The target was bacterial holo-[acyl-carrier-protein] synthase.

Target sequence: MIRGIGTDIIDVKRIRASILRSPAFQKRVFSDNEITYCDEAKGRMRFERYAGRFAAKEAFLKACGTGLSGPFRFNEITVTHTPLKQPEITLMGQTAVTFQQTLGGKMFLSLSHLPQYAIATVLIEK

Starting nanobody, numbered sequentially along its chain: EVQLVESGGGLVQAGGSLRLSCVASGISIAYDRMAWYRQPPGNERDWVATILDGFISYADSVKGRFTVSRDNAKNTLYLQMNSLEPEDTATYYCWDNFHRIWGQGTLVTVSS

Predicted structure:
Amino acid sequence: MIRGIGTDIIDVKRIRASILRSPAFQKRVFSDNEITYCDEAKGRMRFERYAGRFAAKEAFLKACGTGLSGPFRFNEITVTHTPLKQPEITLMGQTAVTFQQTLGGKMFLSLSHLPQYAIATVLIEK
Amino acid sequence: EVQLVESGGGLVQAGGSLRLSCVASGISIAYDRMAWYRQPPGNERDWVATILDGFISYADSVKGRFTVSRDNAKNTLYLQMNSLEPEDTATYYCWDNFHRIWGQGTLVTVSS
């Protein structure tokens, strides 16, 4: 049964501006493994990767709706990769606990981007 | 002490406006993901709006009527509420996602 679906679209230039303006923004929004992954890329691709991760976190929260009642952190909603190099949502720390105690279920992620925009869709199935 | 304190609530006629403030002390809220929630009488707490740096989103029920802003110099989050409806009656809370802190709430009552 589908419990929720969320979609978000993010302007890559706005993510670039936020990251360049503040190291605190980067650390509070992205996990360390996401920062490592995004920073392996150069130029525009670096910021497209960040925009995709930001879009994924927002899409996840939209898919949860009001069902994620409890403490969470934005940088604990992470994009990781399967062994086949497919992006997926991985929850860490207290955010993982909150999700299991409230919604639970299996999460599916799809990402796409252009130089100007990144889009993410998250679906939660129980 | 670390706290968030909401103010600006009160009684207002339908169609009116209010501006809520959330003042942080003991922490900086610059660059934090901040949110407004509301709890109608006898109901659960509902999400209203979120701000993270320049990224802002709203619940469908308040889009076009409510505006979130932040003044980093005053360490204050704002919620401008226009075209208020009786269904907007609730206790309004601010939430700091990074520090995981709620304010104590401010009551808004919208009468017909």

All structures and outcomes here were predicted rather than measured, and real binding may differ.

As long as R33L/D53S was included, the binder was predicted to fall far short of the starting design. In the binder's CDR1 loop, R33 had formed a salt bridge with target E58 and rested against F74. In CDR2, D53 had paired with target R21, hydrogen-bonded to S18 and touched F25. Neither leucine nor serine can form a salt bridge, which may explain the loss, but the variant could not be placed reliably on the target.

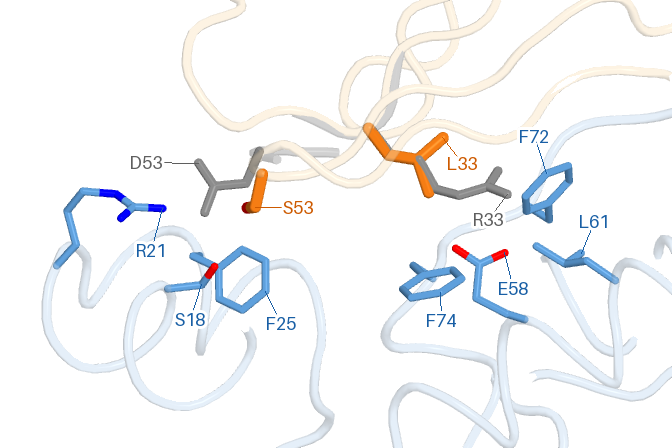
R33L/D53S laid onto the earlier design's pose near target S18, R21, E58 and F74, with old side chains gray, new ones orange and target residues blue. These views use one predicted model apiece and draw its polar contacts as dashes; some don't hold up in repeat predictions, and the text doesn't count them.

When F55I/F98E was assessed, the modelled binder did far worse than the starting design. Binder F55, in CDR2, had nestled among target I10, R14, I15 and F54. F98, in CDR3, had lain against target R28 and made a backbone hydrogen bond to R73. No dependable pose emerged, though losing both aromatic rings plausibly removed useful packing surface.

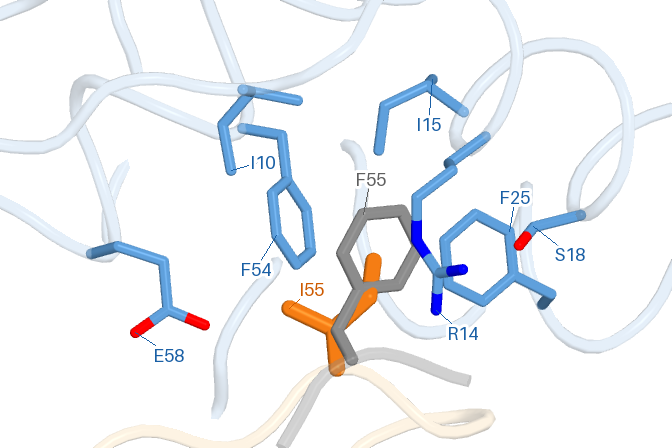
F55I beside target I10, R14, I15 and F54.

The model said R33G/F55G greatly weakened the interface. Glycine has no side chain to replace the arginine's reach to target E58 and F74, or the ring's fit against target I10, I15 and F54. It also makes loops more flexible. Either effect could have contributed, and the binder's position was left uncertain.

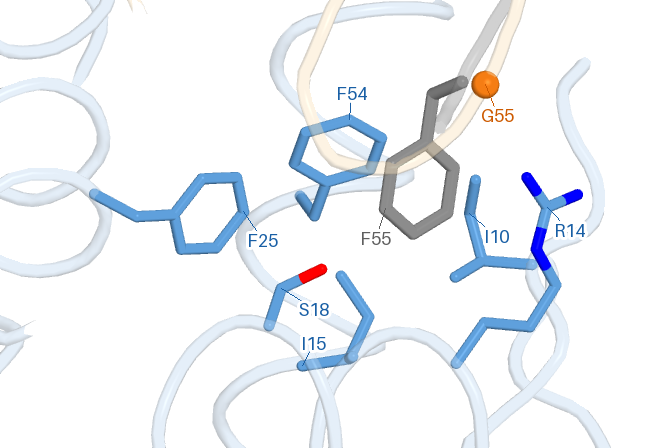
F55G laid onto the earlier design's pose near target I10, R14, I15 and F54.

What N97D/R100K did was sharply reduce predicted binding. In CDR3, N97 had hydrogen-bonded to the target backbone at F72 and F74, while R100 had formed a salt bridge with target E76 and leaned on P71, R73 and Q94. These replacements look conservative, but aspartate lacks asparagine's hydrogen-bond donor, and lysine lacks arginine's broad, flat tip. With no trustworthy pose, it was unclear which mattered.

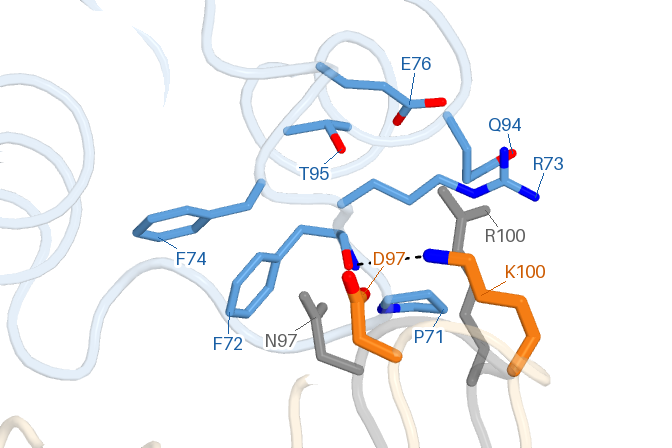
N97D/R100K near target P71, F72, R73, F74 and E76.

If the binder took on R33F/G54Q, its engagement with the target was expected to be severely impaired. Phenylalanine gave up the charge that had paired with target E58. Glutamine added a long side chain in CDR2, where G54 had made a backbone hydrogen bond to target R14. The model settled on no clear arrangement, so neither replacement could be singled out.

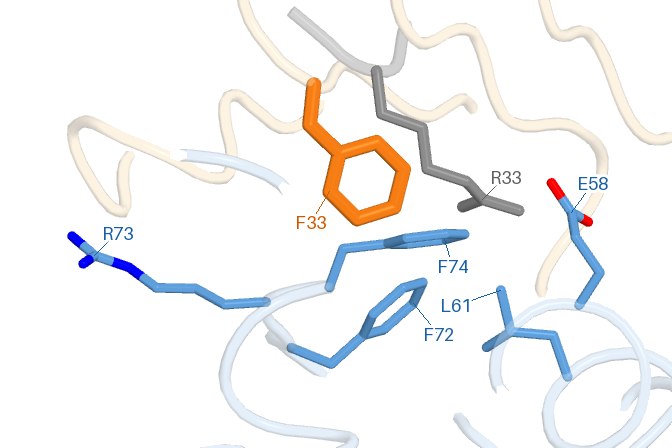
R33F near target E58, L61 and F74.

Due to F55Y/N97I, the predicted interaction was badly undermined. Tyrosine kept the ring but brought a polar hydroxyl to the largely hydrophobic patch around target I10, I15 and F54. Isoleucine removed an amide suited to bonding with the target backbone at F72 and F74. Both were plausible costs, although the new contacts could not be determined.

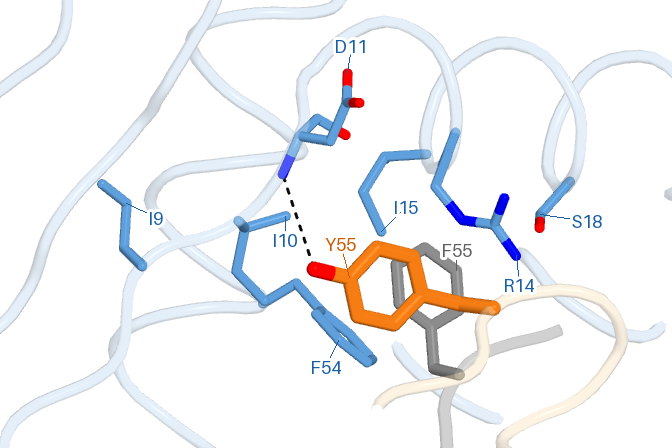
F55Y beside target I10, R14, I15 and F54.

As long as it carried F55G/R100H, the binder was expected to trail the starting design by a wide margin. Glycine again removed the ring facing target I15 and F54. Histidine, shorter than arginine and mostly neutral, was unlikely to preserve the salt bridge with target E76. No reliable pose was available to check either idea.

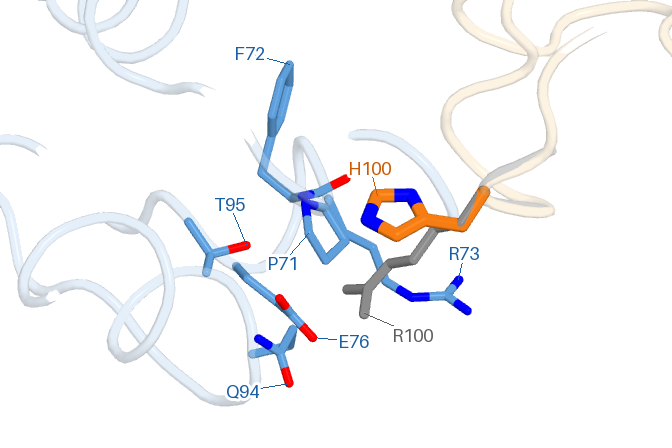
R100H laid onto the earlier design's pose near target P71, R73, E76 and Q94.

Assessed alone, R100G outperformed the starting design in the prediction and became the best design so far. Glycine only grazed target R73, giving up the salt bridge with E76 and the packing against P71 and Q94. Binder N97 also stopped packing against target F72. Lost contacts do not explain a gain, but the arginine had sat close to the positive charge of target R73, and relief of that repulsion may have helped in this setting.

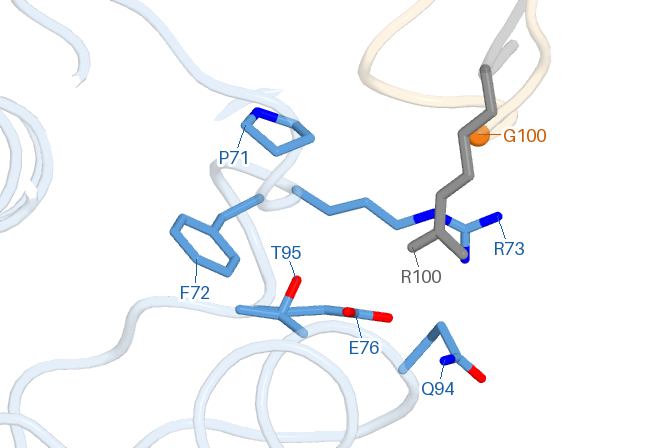
R100G near target P71, R73, E76 and Q94.

The model said Y31D/G54V strengthened the interface, and both replacements were carried forward alongside G100. In CDR1, Y31 had simply rested on target S22 and A24. The smaller aspartate, a good hydrogen-bond acceptor, bonded to S22 while still touching A24. Binder V54 retained the backbone hydrogen bond to target R14, and framework Y37 and CDR3 W95 gained contacts with target P71 and R73, respectively. The benefit could have come from either replacement or both.

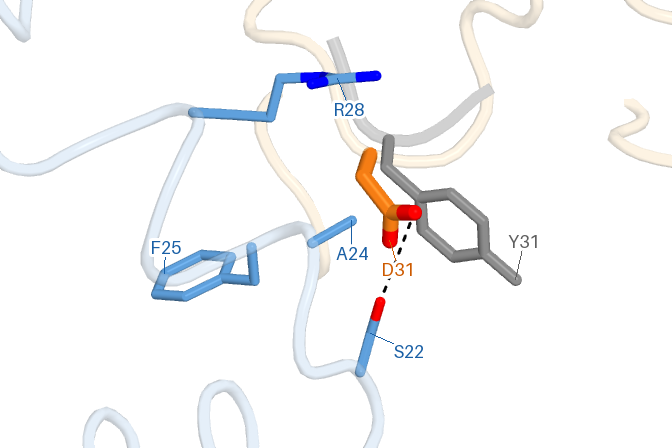
Y31D beside target S22, A24, F25 and R28.

What R33H/F55R did was cut predicted binding far below that of the best design so far. By then, binder R33 lay against target F74 without its earlier salt bridge, and F55 touched target R14, I15 and F54. An arginine at position 55 would bring positive charge to a greasy patch beside another arginine, while histidine might not reach F74. This remained an inference, since the variant had no convincing placement.

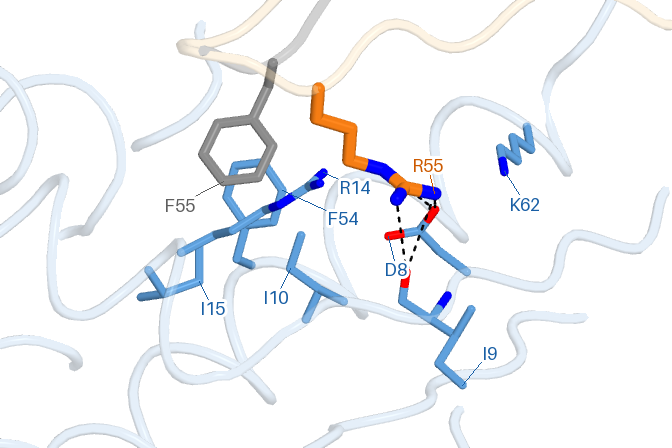
F55R near target I10, R14, I15 and F54.

If the binder took on F98Y/G100R, its engagement was predicted to be enhanced, and this variant became the best design so far. Y98 kept the contact with target R28 and the backbone hydrogen bond to R73, and packed against R73 in place of N75. The restored R100 regained target E76 and Q94, and now hydrogen-bonded to T95 and the backbone of P71, though it remained near R73's like charge.

Elsewhere, binder D31, V54 and F55 picked up packing with target F25, R14 and I10, respectively, while binder Y37 and W95 lost theirs around target P71 and R73. Since removing R100 had helped earlier, its value may have depended on its neighbours.

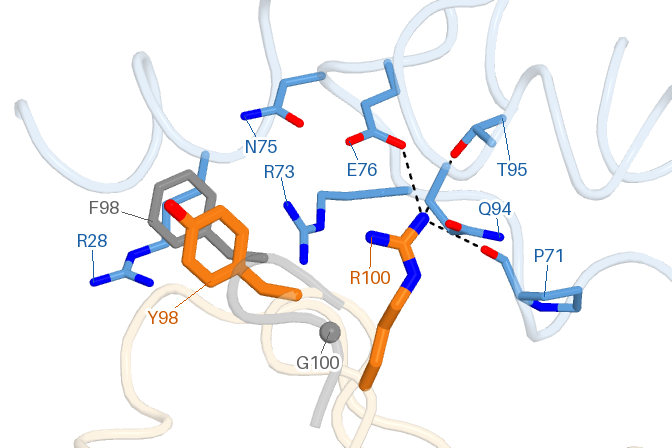
F98Y/G100R near target R28, P71, R73, E76 and T95.

Due to F55T/Y98F, the modelled interaction was heavily undermined. Small, polar threonine was a poor substitute for the ring that had covered target I10, R14, I15 and F54. At binder position 98, which had faced target R28 and R73, only a hydroxyl was removed. F55T was chemically the more drastic change, but there was no credible pose to examine.

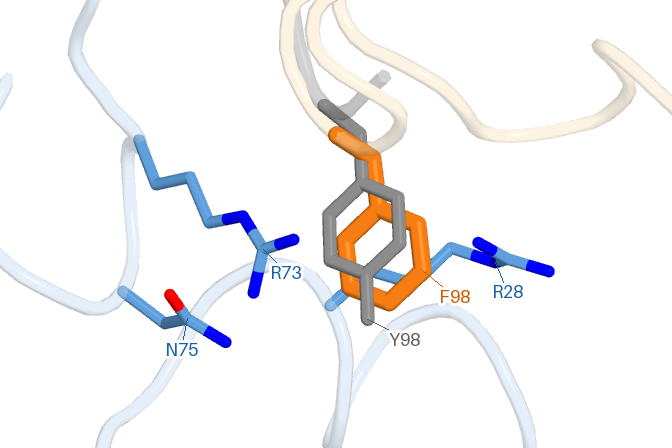
Y98F beside target R28, R73 and N75.

As long as D32N was the only replacement, the binder was predicted to track the best design so far closely, and the change was not kept. This CDR1 residue exchanged its salt bridge with target R28 for a hydrogen bond, while binder V54 and F55 lost packing with target R14 and I10, respectively. A neutral polar partner for R28 apparently sufficed.

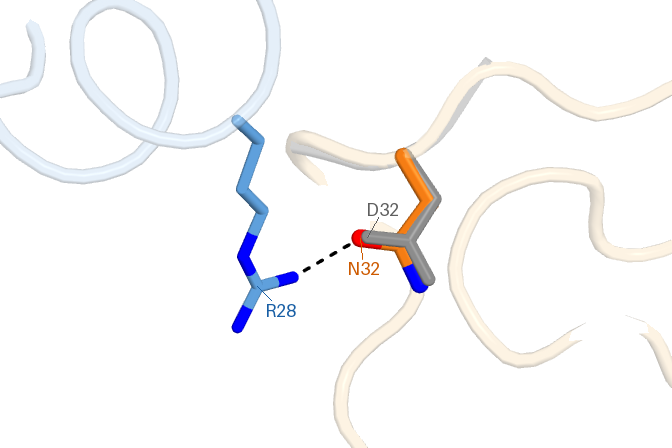
D32N beside target R28.

When D32N/Y98F was assessed, the modelled binder underperformed the best design so far. N32 again hydrogen-bonded to target R28, and F98 made the same contacts with target R28 and R73 as tyrosine had. Because D32N alone had made little difference, the comparison suggested that the tyrosine hydroxyl was useful, at least alongside N32. The contacts did not reveal why.

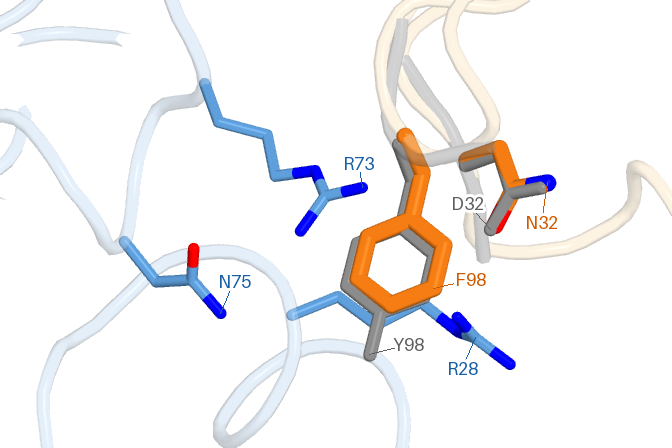
D32N/Y98F near target R28, R73 and N75.

The model said D31F/R100G weakened the interface. F31 touched target S22 and A24 but lost the hydrogen bond to S22 and the contact with F25. G100 surrendered the arginine's links to target P71, E76, Q94 and T95. Binder W47, V54 and F55 also lost packing with target T66, R14 and I10, respectively. R100G had once helped, so either F31 carried the cost or the better-connected arginine was now worth keeping, or both.

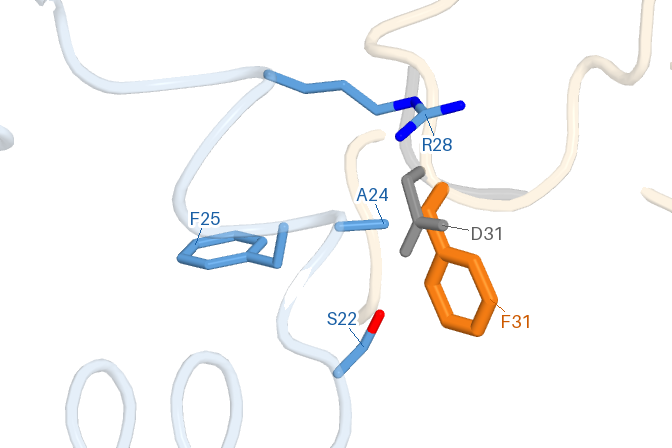
D31F beside target S22, A24, F25 and R28.

What D31N/L52V did was reduce predicted binding. N31 preserved the hydrogen bond to target S22 and the contact with A24, but no longer touched F25. In CDR2, L52 had reached into a hydrophobic cluster of target F25, V29, F54 and F74, whereas the shorter valine met only F25 and F54. Binder N97 gained contacts with target F72 and F74, but Y37, W47 and V54 lost contacts with target G70, T66 and R14, respectively. Poorer filling of the cluster was a plausible cause, though L52V was never tried alone.

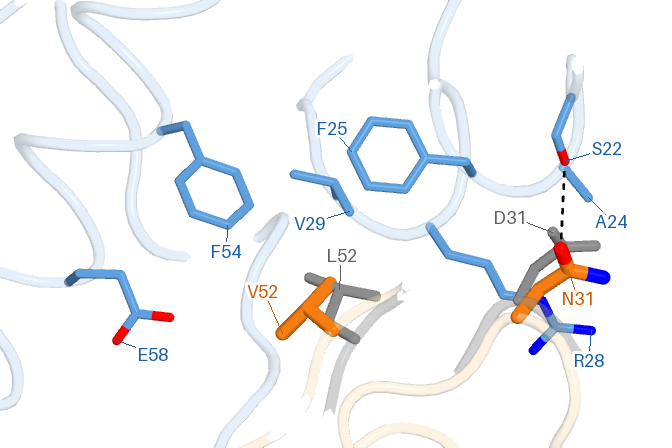
D31N/L52V near target S22, A24, F25, V29 and F54.

The best design overall carried Y31D/G54V/F98Y, with position 100 back at its original arginine. It was predicted to bind far better than the starting design, with moderate confidence in its modelled interface.

Final sequence: EVQLVESGGGLVQAGGSLRLSCVASGISIADDRMAWYRQPPGNERDWVATILDVFISYADSVKGRFTVSRDNAKNTLYLQMNSLEPEDTATYYCWDNYHRIWGQGTLVTVSS

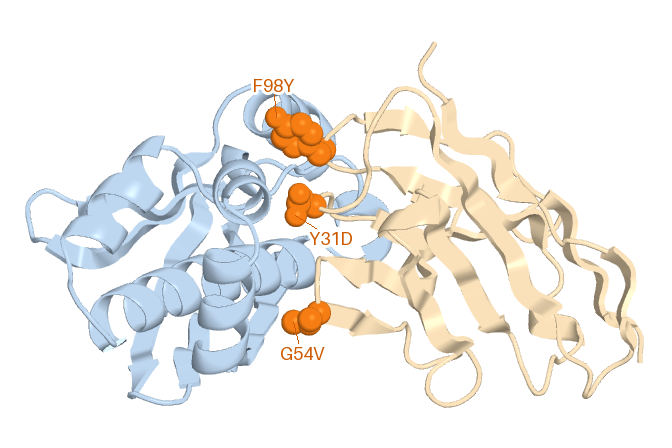
The whole final complex, with the target pale blue, the binder pale orange and the Y31D/G54V/F98Y side chains as orange spheres.

The predictions favored a binder with a hydrophobic CDR2 flanked by polar contacts. Leucine at 52 reached target F25, V29, F54 and F74, phenylalanine at 55 covered target I10, R14, I15 and F54, and valine at 54 rested on target R14. Aspartate at 53 paired with target S18 and R21. In CDR1, the favored choices were a small hydrogen-bonding residue at 31 for target S22, aspartate or asparagine at 32 for target R28, and arginine at 33 against target F74. In CDR3, they were asparagine at 97 for the target backbone at G70 and F72, and tyrosine at 98 against target R28 and R73. Arginine at 100 seemed to suit the site when it could bond to target P71 and T95 as well as E76. Binder Y37, W47 and W95 added support around target T66 and G70.

The predictions argued against shortening binder L52 or replacing R33, D53, F55 or N97. Every variant that altered R33 or F55 fared far worse, although all of these changes came paired with another, so their individual costs remained unknown.